Engineer: The surface in question is a helical face of bacteriohemerythrin, from Eubacteriales, and the binder covering it is a 114-residue nanobody. Numbering runs sequentially along each chain, not by an antibody scheme.
Target: METGNELIDSEHRMLFDAINQLLDACATGSGRTQITQTAQFLADYVDQHFSDEEKLQRENEYPHYKSHHTFHIKYKEMIRNLSNEFKHSEVTVQKVGELNRLVSILISHIKSEDKRLANYLKGQDV
Starting nanobody: QVQLVESGGGLVQAGGSLRLSCAASGSTLGIVSAGWYRQAPGKQRELVAAITSDGTTGYADSVKGRFTLSRDNAKNTVYLQMNSLKPEDTAVYYCNVLLGGAYWGQGTQVTVSS

Here is the predicted structure of the unmutated complex.
Amino acid sequence: METGNELIDSEHRMLFDAINQLLDACATGSGRTQITQTAQFLADYVDQHFSDEEKLQRENEYPHYKSHHTFHIKYKEMIRNLSNEFKHSEVTVQKVGELNRLVSILISHIKSEDKRLANYLKGQDV
Amino acid sequence: QVQLVESGGGLVQAGGSLRLSCAASGSTLGIVSAGWYRQAPGKQRELVAAITSDGTTGYADSVKGRFTLSRDNAKNTVYLQMNSLKPEDTAVYYCNVLLGGAYWGQGTQVTVSS
């Protein structure tokens, strides 16, 4: 789903590319280093993307900013904790399952909330 | 073992140009997507340009029309052509590459004098 903001839309595409590569690495049994590095990038990229999105929301007085910010804080904590677990311990089926769950949550959030934000911004211009 | 080598930074006068490059080595895999970020002192790191797996490019408003991202798949290298540089473009520029994993470059300083 495109928002119409070129930077945000680019960040979404980069995020989906990273997600797809991470899931492929997990499915093919790739080495721990590759999975860990991609998970760390996902965590860093999510942080950057949420910060950029929140700036846009604040600048436009988006009414759902507070709930969005709360989700961002909780999600960033979960993904960073999981990324650290990959860095410091064995990759297990349970950890890959948790990663898949977090990825699904992120995709759902992006698709629903970015559509809502984009609609809000279009309504302001009309 | 994947290594990224960034180059092309330096000091340039306002209105000038620089071309940054970021070469990936140590893998048989091609680059899937890449981005250039920058961070000025005391500022938050920001994405300035990206190219994604479908070949789509995107630019921050502050650099659009002045910066051009390109890649050379045969060399596993991405470039950022920076034209009409302004003092506010002064920052450390980082490449980020998705290639079998995700990798950050070491950063290269770009300084634009007035």
What does that face offer a binder?

Analyst: Two helical stretches, roughly Glu6 to Gln21 and Thr33 to Asp52. Leu7, Met14, Ala18 and Phe41 give it apolar patches. Around them lie acids (Glu6, Glu11, Asp17, Asp44), one base, Arg13, and several glutamines. In the starting model, the binder's Ser33 and Ser53 meet Asp17, its Lys64 forms a salt bridge with Glu6, and its third loop, residues 96 to 103, runs over Phe41, Gln21 and Gln37. Everything here is computed, structures and outcomes alike: a structure prediction model's view of the interface decides each verdict, and no assay has tested any of it.

Engineer: The first candidate combines Gly58→Thr + Asn96→Leu + Leu98→Met. What's the binding verdict?

Analyst: Favorable: stronger binding is predicted, and all three mutations enter the baseline. Gly58 hardly reached the target, whereas Thr58 packs against Glu6 and Ser10 and hydrogen-bonds to Arg13. Asn96 sat on Phe41; Leu96 covers Met14 as well. Met98 keeps Leu98's contacts with Asp17, Ala18 and Gln21 and adds Met14 and Phe41. The likely reason is more apolar contact, but the three arrived together, so none can claim the gain.

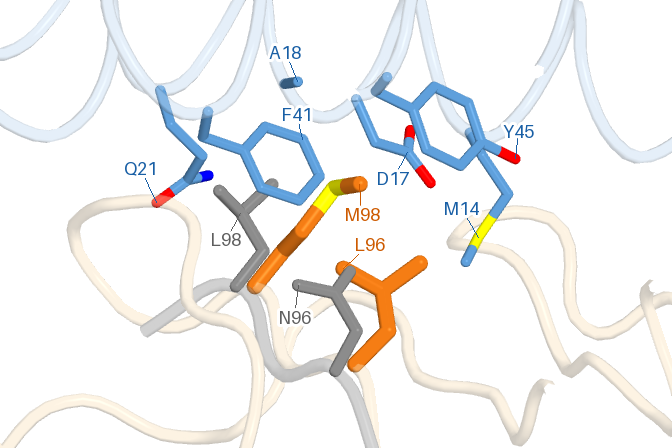
Close-up of Leu98→Met and Asn96→Leu, old side chains gray and new ones orange, with target residues Met14, Asp17, Ala18, Gln21, Phe41 and Tyr45 in blue. In every panel, a dashed line is a polar contact in that particular model; the text counts only contacts that most of the models share.

Engineer: Tyr59→Lys is next, in the second loop. Does this variant retain less affinity than the baseline?

Analyst: No, it is predicted to hold more, so Lys59 joins the baseline. The contacts don't explain it: both Tyr59 and Lys59 only graze Glu6. A positive charge near that acid may help at a distance, but this is a tentative inference.

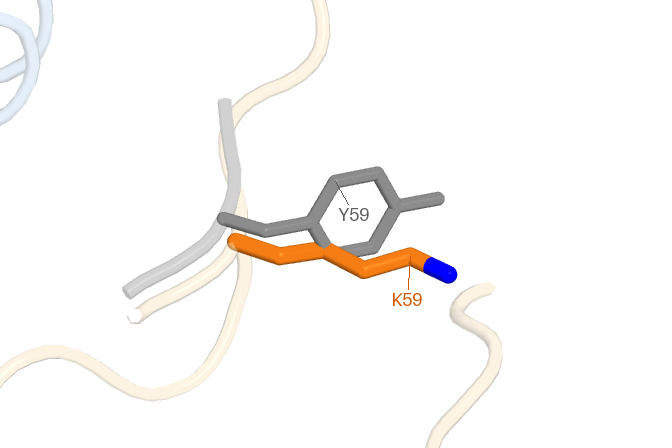
Close-up of Tyr59→Lys, with no target residue close enough to be drawn.

Engineer: Now the third loop, where Gly101 makes a backbone hydrogen bond to Gln21. What does Gly101→Leu do to the strength of the complex?

Analyst: It weakens it greatly, according to the prediction, and the baseline keeps Gly101. The model can't place Leu101 with confidence, so there are no new contacts to read. Glycine has no side chain, and leucine's bulk probably doesn't fit where the loop runs this close to the target.

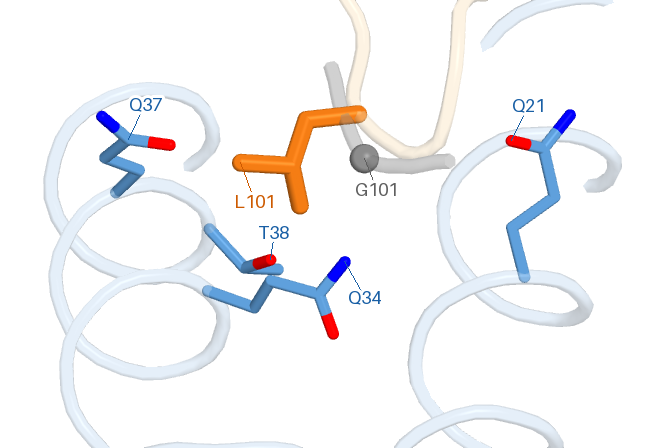
Close-up of Gly101→Leu, with target residues Gln21, Gln34, Gln37 and Thr38.

Engineer: And Gly101→Asp at the same position: does it retain, exceed or fall short of the baseline's binding?

Analyst: It falls far short in the prediction, so Gly101 stays. Asp101 is not confidently placed either. Aspartate is smaller than leucine and polar, yet it fares badly too, which suggests that any sizeable side chain is a problem here.

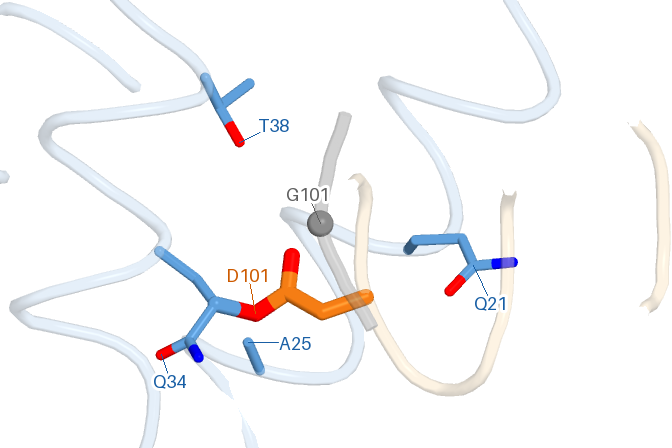
Close-up of Gly101→Asp, with target residues Gln21, Ala25, Gln34 and Thr38.

Engineer: Ser53 hydrogen-bonds to Asp17 through both its backbone and its side chain. Would Ser53→Arg strengthen the grip?

Analyst: No, the grip is predicted to be much weaker, and the baseline is unchanged. Arginine's positive charge should suit Asp17, but the model finds no reliable position for Arg53. Its length is the likelier trouble, in a spot where a small serine already satisfies the acid.

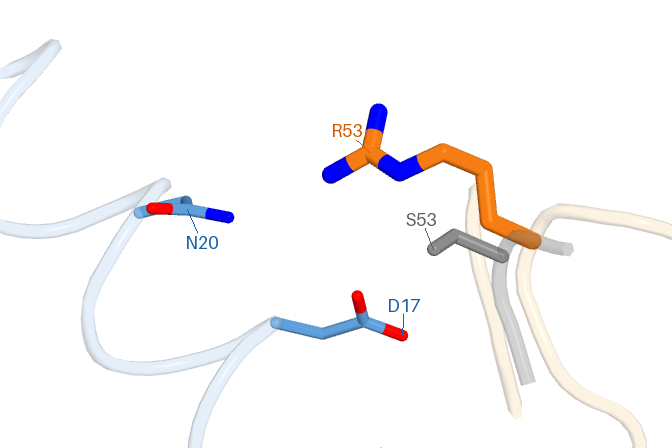
Close-up of Ser53→Arg, with target residues Asp17 and Asn20.

Engineer: Another combination: Thr52→Ser + Thr56→Asp + Met98→Leu. The verdict?

Analyst: Unfavorable: much weaker binding is predicted, and none of the three is kept. In the baseline, Thr52 packs on Arg13 and Met14, Thr56 on Arg13, and Met98 on a broad patch centred on Met14 and Phe41. The replacements have no dependable placement. Ser52 and Leu98 both trim apolar surface, which may contribute, but the blame can't be divided.

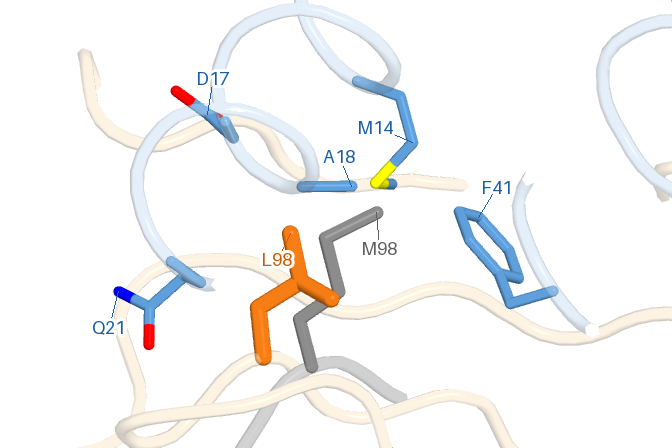
Close-up of Met98→Leu, with target residues Met14, Asp17, Ala18, Gln21 and Phe41.

Engineer: Ala102 packs on Phe41, and its backbone hydrogen-bonds to Thr38. Does Ala102→Asp retain less affinity than the baseline?

Analyst: Yes, far less by prediction, so Ala102 remains. Asp102 can't be positioned confidently. A charged group is a poor match for the aromatic ring of Phe41, which is the probable reason.

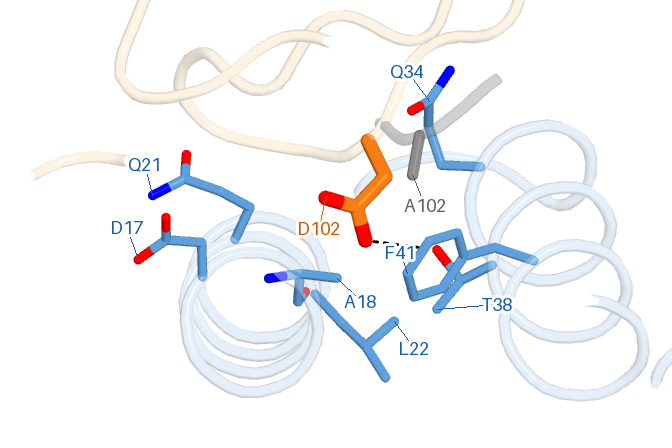
Close-up of Ala102→Asp, with target residues Asp17, Ala18, Gln21, Leu22, Gln34, Thr38 and Phe41.

Engineer: What does Ser33→His + Thr58→Arg + Gly100→Tyr do to the strength of the complex?

Analyst: The computed effect is a large weakening, and the baseline stands. It had Ser33 hydrogen-bonded to Asp17, Thr58 packed on Ser10, and Gly100's backbone bonded to Gln21 and Gln34. No trustworthy contacts emerge for the new residues. All three are much larger than what they replace, so crowding is a fair guess, though not one that singles out a culprit.

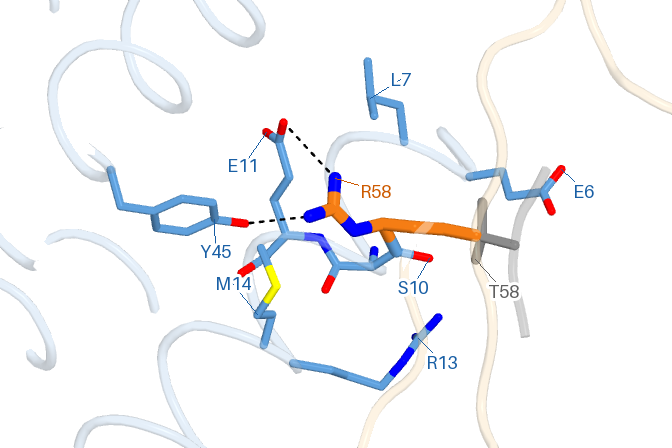
Close-up of Thr58→Arg, with target residues Glu6, Leu7, Ser10, Glu11, Arg13, Met14 and Tyr45.

Engineer: Next is Asp54→Tyr + Leu96→Tyr + Leu99→Met. Where does it land against the baseline?

Analyst: It falls far short, in the model's estimate, and all three are dropped. Yet the contacts look respectable: Tyr54 packs on Arg13, which Asp54 only brushed, Tyr96 still covers Met14 and Phe41, and Met99 grazes Gln21 as Leu99 did. Thr56 does lose its packing on Arg13. Removing Asp54's negative charge near Arg13 may also cost something, but the contacts don't account for so large a drop.

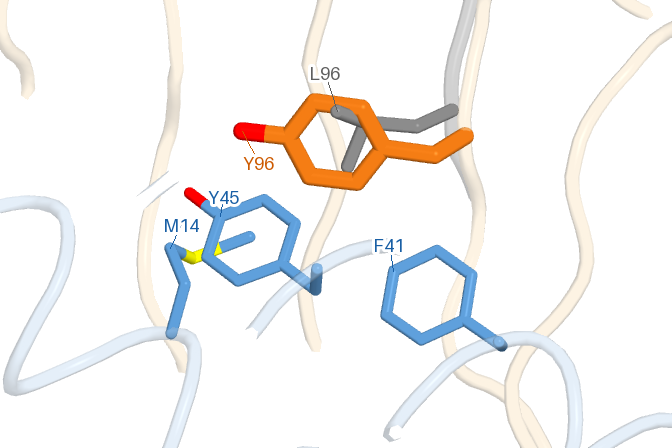
Close-up of Leu96→Tyr, with target residues Met14, Phe41 and Tyr45.

Engineer: Would Ser33→Asn, on its own, strengthen how the binder grips the target?

Analyst: No, a much weaker grip is predicted, and Ser33 stays. Asparagine is polar too, so it could in principle still bond to Asp17, but the model doesn't settle on a position for it. The extra size is the simplest suspect.

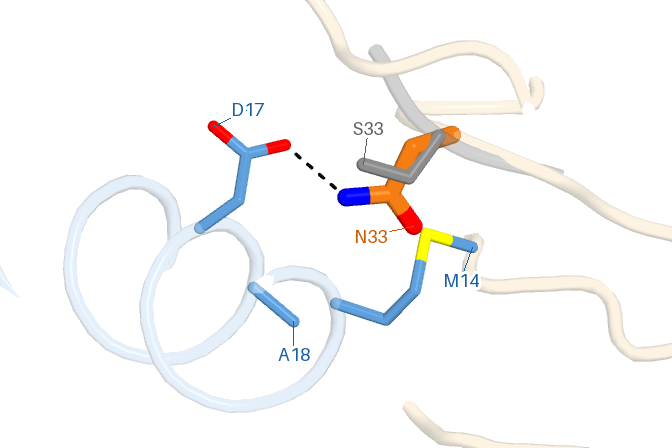
Close-up of Ser33→Asn, with target residues Met14, Asp17 and Ala18.

Engineer: One residue earlier, Val32→Glu. What's the binding verdict?

Analyst: Unfavorable: binding is expected to be much weaker, and Val32 is retained. Val32 merely skims Gln21, and Glu32 has no confident placement, so the contacts say little about why. Swapping an apolar side chain for a charged one may disturb the loop itself.

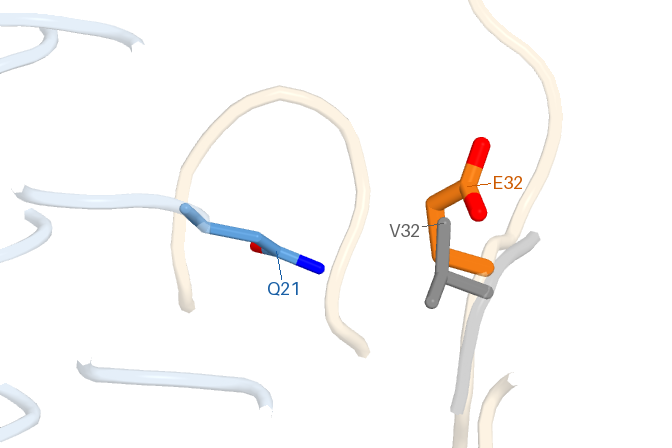
Close-up of Val32→Glu, with target residue Gln21.

Engineer: Back to position 33 with an aromatic, Ser33→Tyr. Does it retain less affinity than the baseline?

Analyst: Yes, the prediction has it retaining far less, and the baseline holds. Tyr33 isn't reliably placed, so serine's hydrogen bond to Asp17 has no visible substitute. As with asparagine, the added size fits the result.

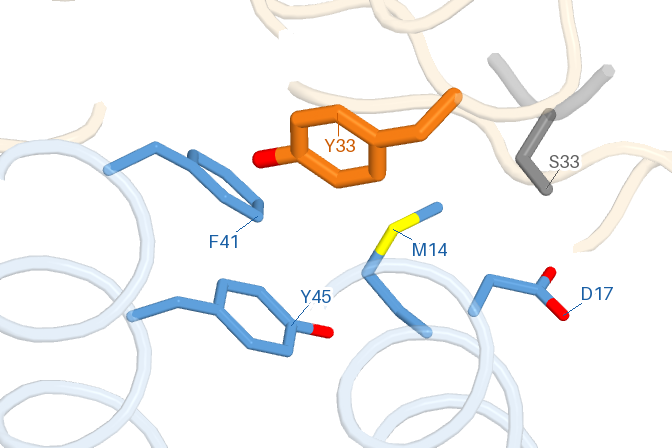
Close-up of Ser33→Tyr, with target residues Met14, Asp17, Phe41 and Tyr45.

Engineer: Ala50, in the second loop, lightly touches Ser10 and Met14. What does Ala50→Leu do to the strength of the complex?

Analyst: It strengthens it, by prediction, and Leu50 enters the baseline. Leu50 packs firmly on both residues where alanine only reached their edges. More apolar surface against Met14 is the natural explanation.

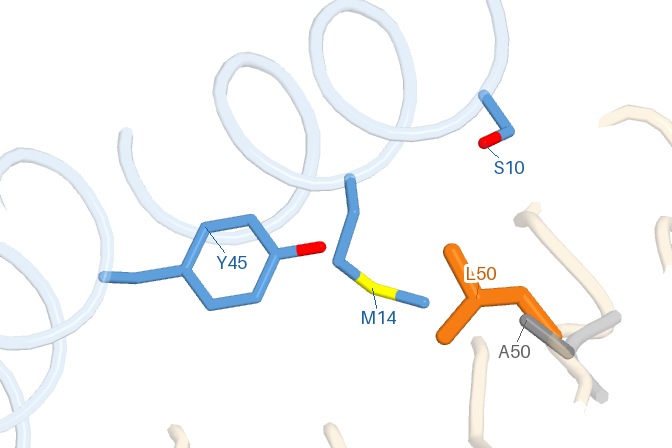
Close-up of Ala50→Leu, with target residues Ser10, Met14 and Tyr45.

Engineer: Gly101→Ala is the smallest possible step up from glycine. Does it retain, exceed or fall short of the baseline's binding?

Analyst: It falls short in the prediction, plainly though not drastically, so Gly101 stays. Ala101 keeps the backbone hydrogen bond to Gln21 and packs on Gln34 and Gln37. Neighbouring backbone bonds rearrange: Leu99 and Ala102 gain one each, while Gly100 loses its bond to Gln34. Even a methyl group seems to shift the loop unfavorably.

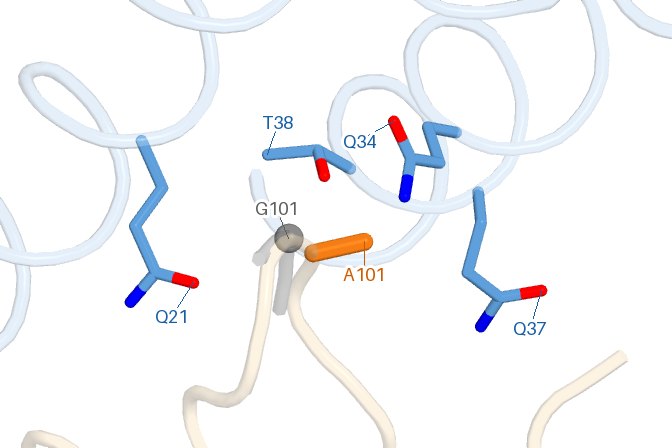
Close-up of Gly101→Ala, with target residues Gln21, Gln34, Gln37 and Thr38.

Engineer: Would Ser33→Lys + Leu50→Ile + Tyr103→Val strengthen the grip?

Analyst: No, it is predicted to weaken it greatly, and nothing is carried forward. The baseline has Ser33 on Asp17 and Met14, Leu50 on Ser10 and Met14, and Tyr103 on Gln37. None of the replacements is placed with confidence. Lysine's charge should suit Asp17, so its size may be what hurts, but the shared result can't be pinned on one mutation.

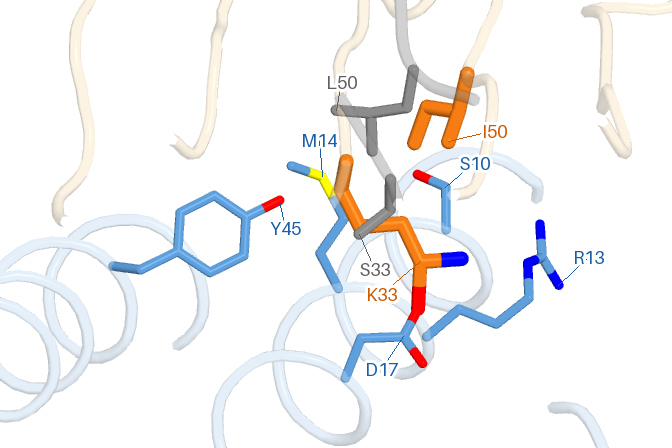
Close-up of Ser33→Lys and Leu50→Ile, with target residues Ser10, Arg13, Met14, Asp17 and Tyr45.

Engineer: And the verdict on Ser53→Tyr + Thr56→Trp + Met98→Leu?

Analyst: Unfavorable: much weaker binding is predicted, and the baseline is unchanged. Tyr53 keeps the backbone hydrogen bond to Asp17 but loses the side-chain one. Trp56 still packs on Arg13, and Leu98 touches everything Met98 did. That lost bond is the one visible deficit, and it seems too small to explain the whole fall.

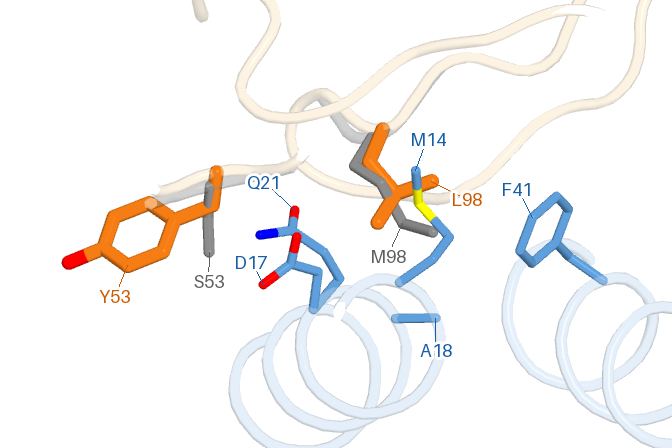
Close-up of Met98→Leu and Ser53→Tyr, with target residues Met14, Asp17, Ala18, Gln21 and Phe41.

Engineer: Thr58→Ser keeps the hydroxyl and removes a methyl. Does it retain less affinity than the baseline?

Analyst: No, it is predicted to retain about the same, so the baseline keeps Thr58. Ser58 still packs on Glu6 but gives up the packing on Ser10 and the hydrogen bond to Arg13. Those two contacts apparently count for little in the computed strength.

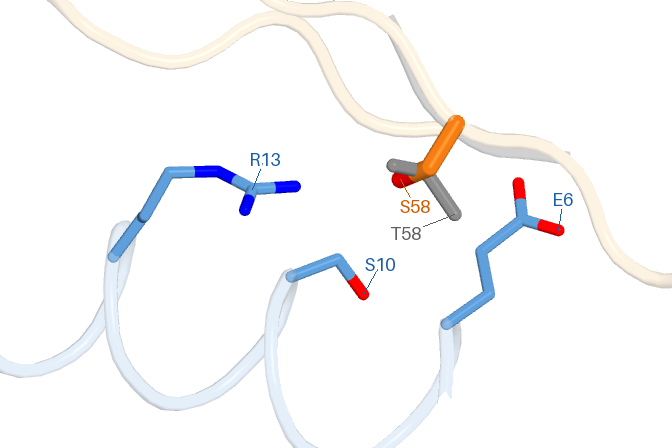
Close-up of Thr58→Ser, with target residues Glu6, Ser10 and Arg13.

Engineer: Which design is best overall?

Analyst: The baseline as it now stands, with Ala50→Leu, Gly58→Thr, Tyr59→Lys, Asn96→Leu and Leu98→Met. It is predicted to bind far better than the start.
Final nanobody: QVQLVESGGGLVQAGGSLRLSCAASGSTLGIVSAGWYRQAPGKQRELVALITSDGTTTKADSVKGRFTLSRDNAKNTVYLQMNSLKPEDTAVYYCLVMLGGAYWGQGTQVTVSS

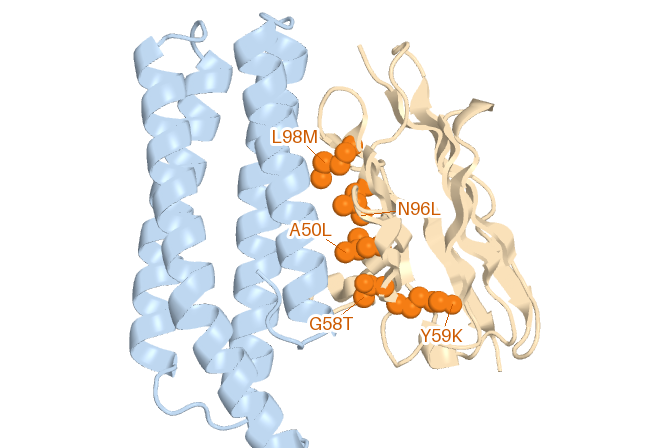
The whole final complex, target pale blue and binder pale orange, with the side chains that differ from the start as orange spheres.

Engineer: So what does this target want from a binder?

Analyst: The predictions favor apolar side chains over Met14 and Phe41. Leucine at 50 is the clearest case, since it was tested alone. Leu96 and Met98 fit the same pattern, but they came in together with Thr58, so their separate shares are unknown. At 58, threonine and serine are predicted to do equally well.

Facing Asp17, the predictions favor small serines at 33 and 53. Asparagine or tyrosine at 33, and arginine at 53, each cost a great deal alone; the other replacements there also failed, but in combinations. Opposite charge is no substitute for fit.

At 101, glycine is preferred: alanine is worse, and leucine and aspartate far worse. Alanine suits 102, beside Phe41, where aspartate does badly. Lysine is favored over tyrosine at 59, for reasons the contacts leave open.

In the final model, Arg45 and Lys64 also form salt bridges with Asp44 and Glu6, and Trp104 packs on Phe41. None of these was varied, so their importance is only inferred.

What to avoid, then, is bulk at 33, 53 and 101, and acidic side chains at 32, 101 and 102.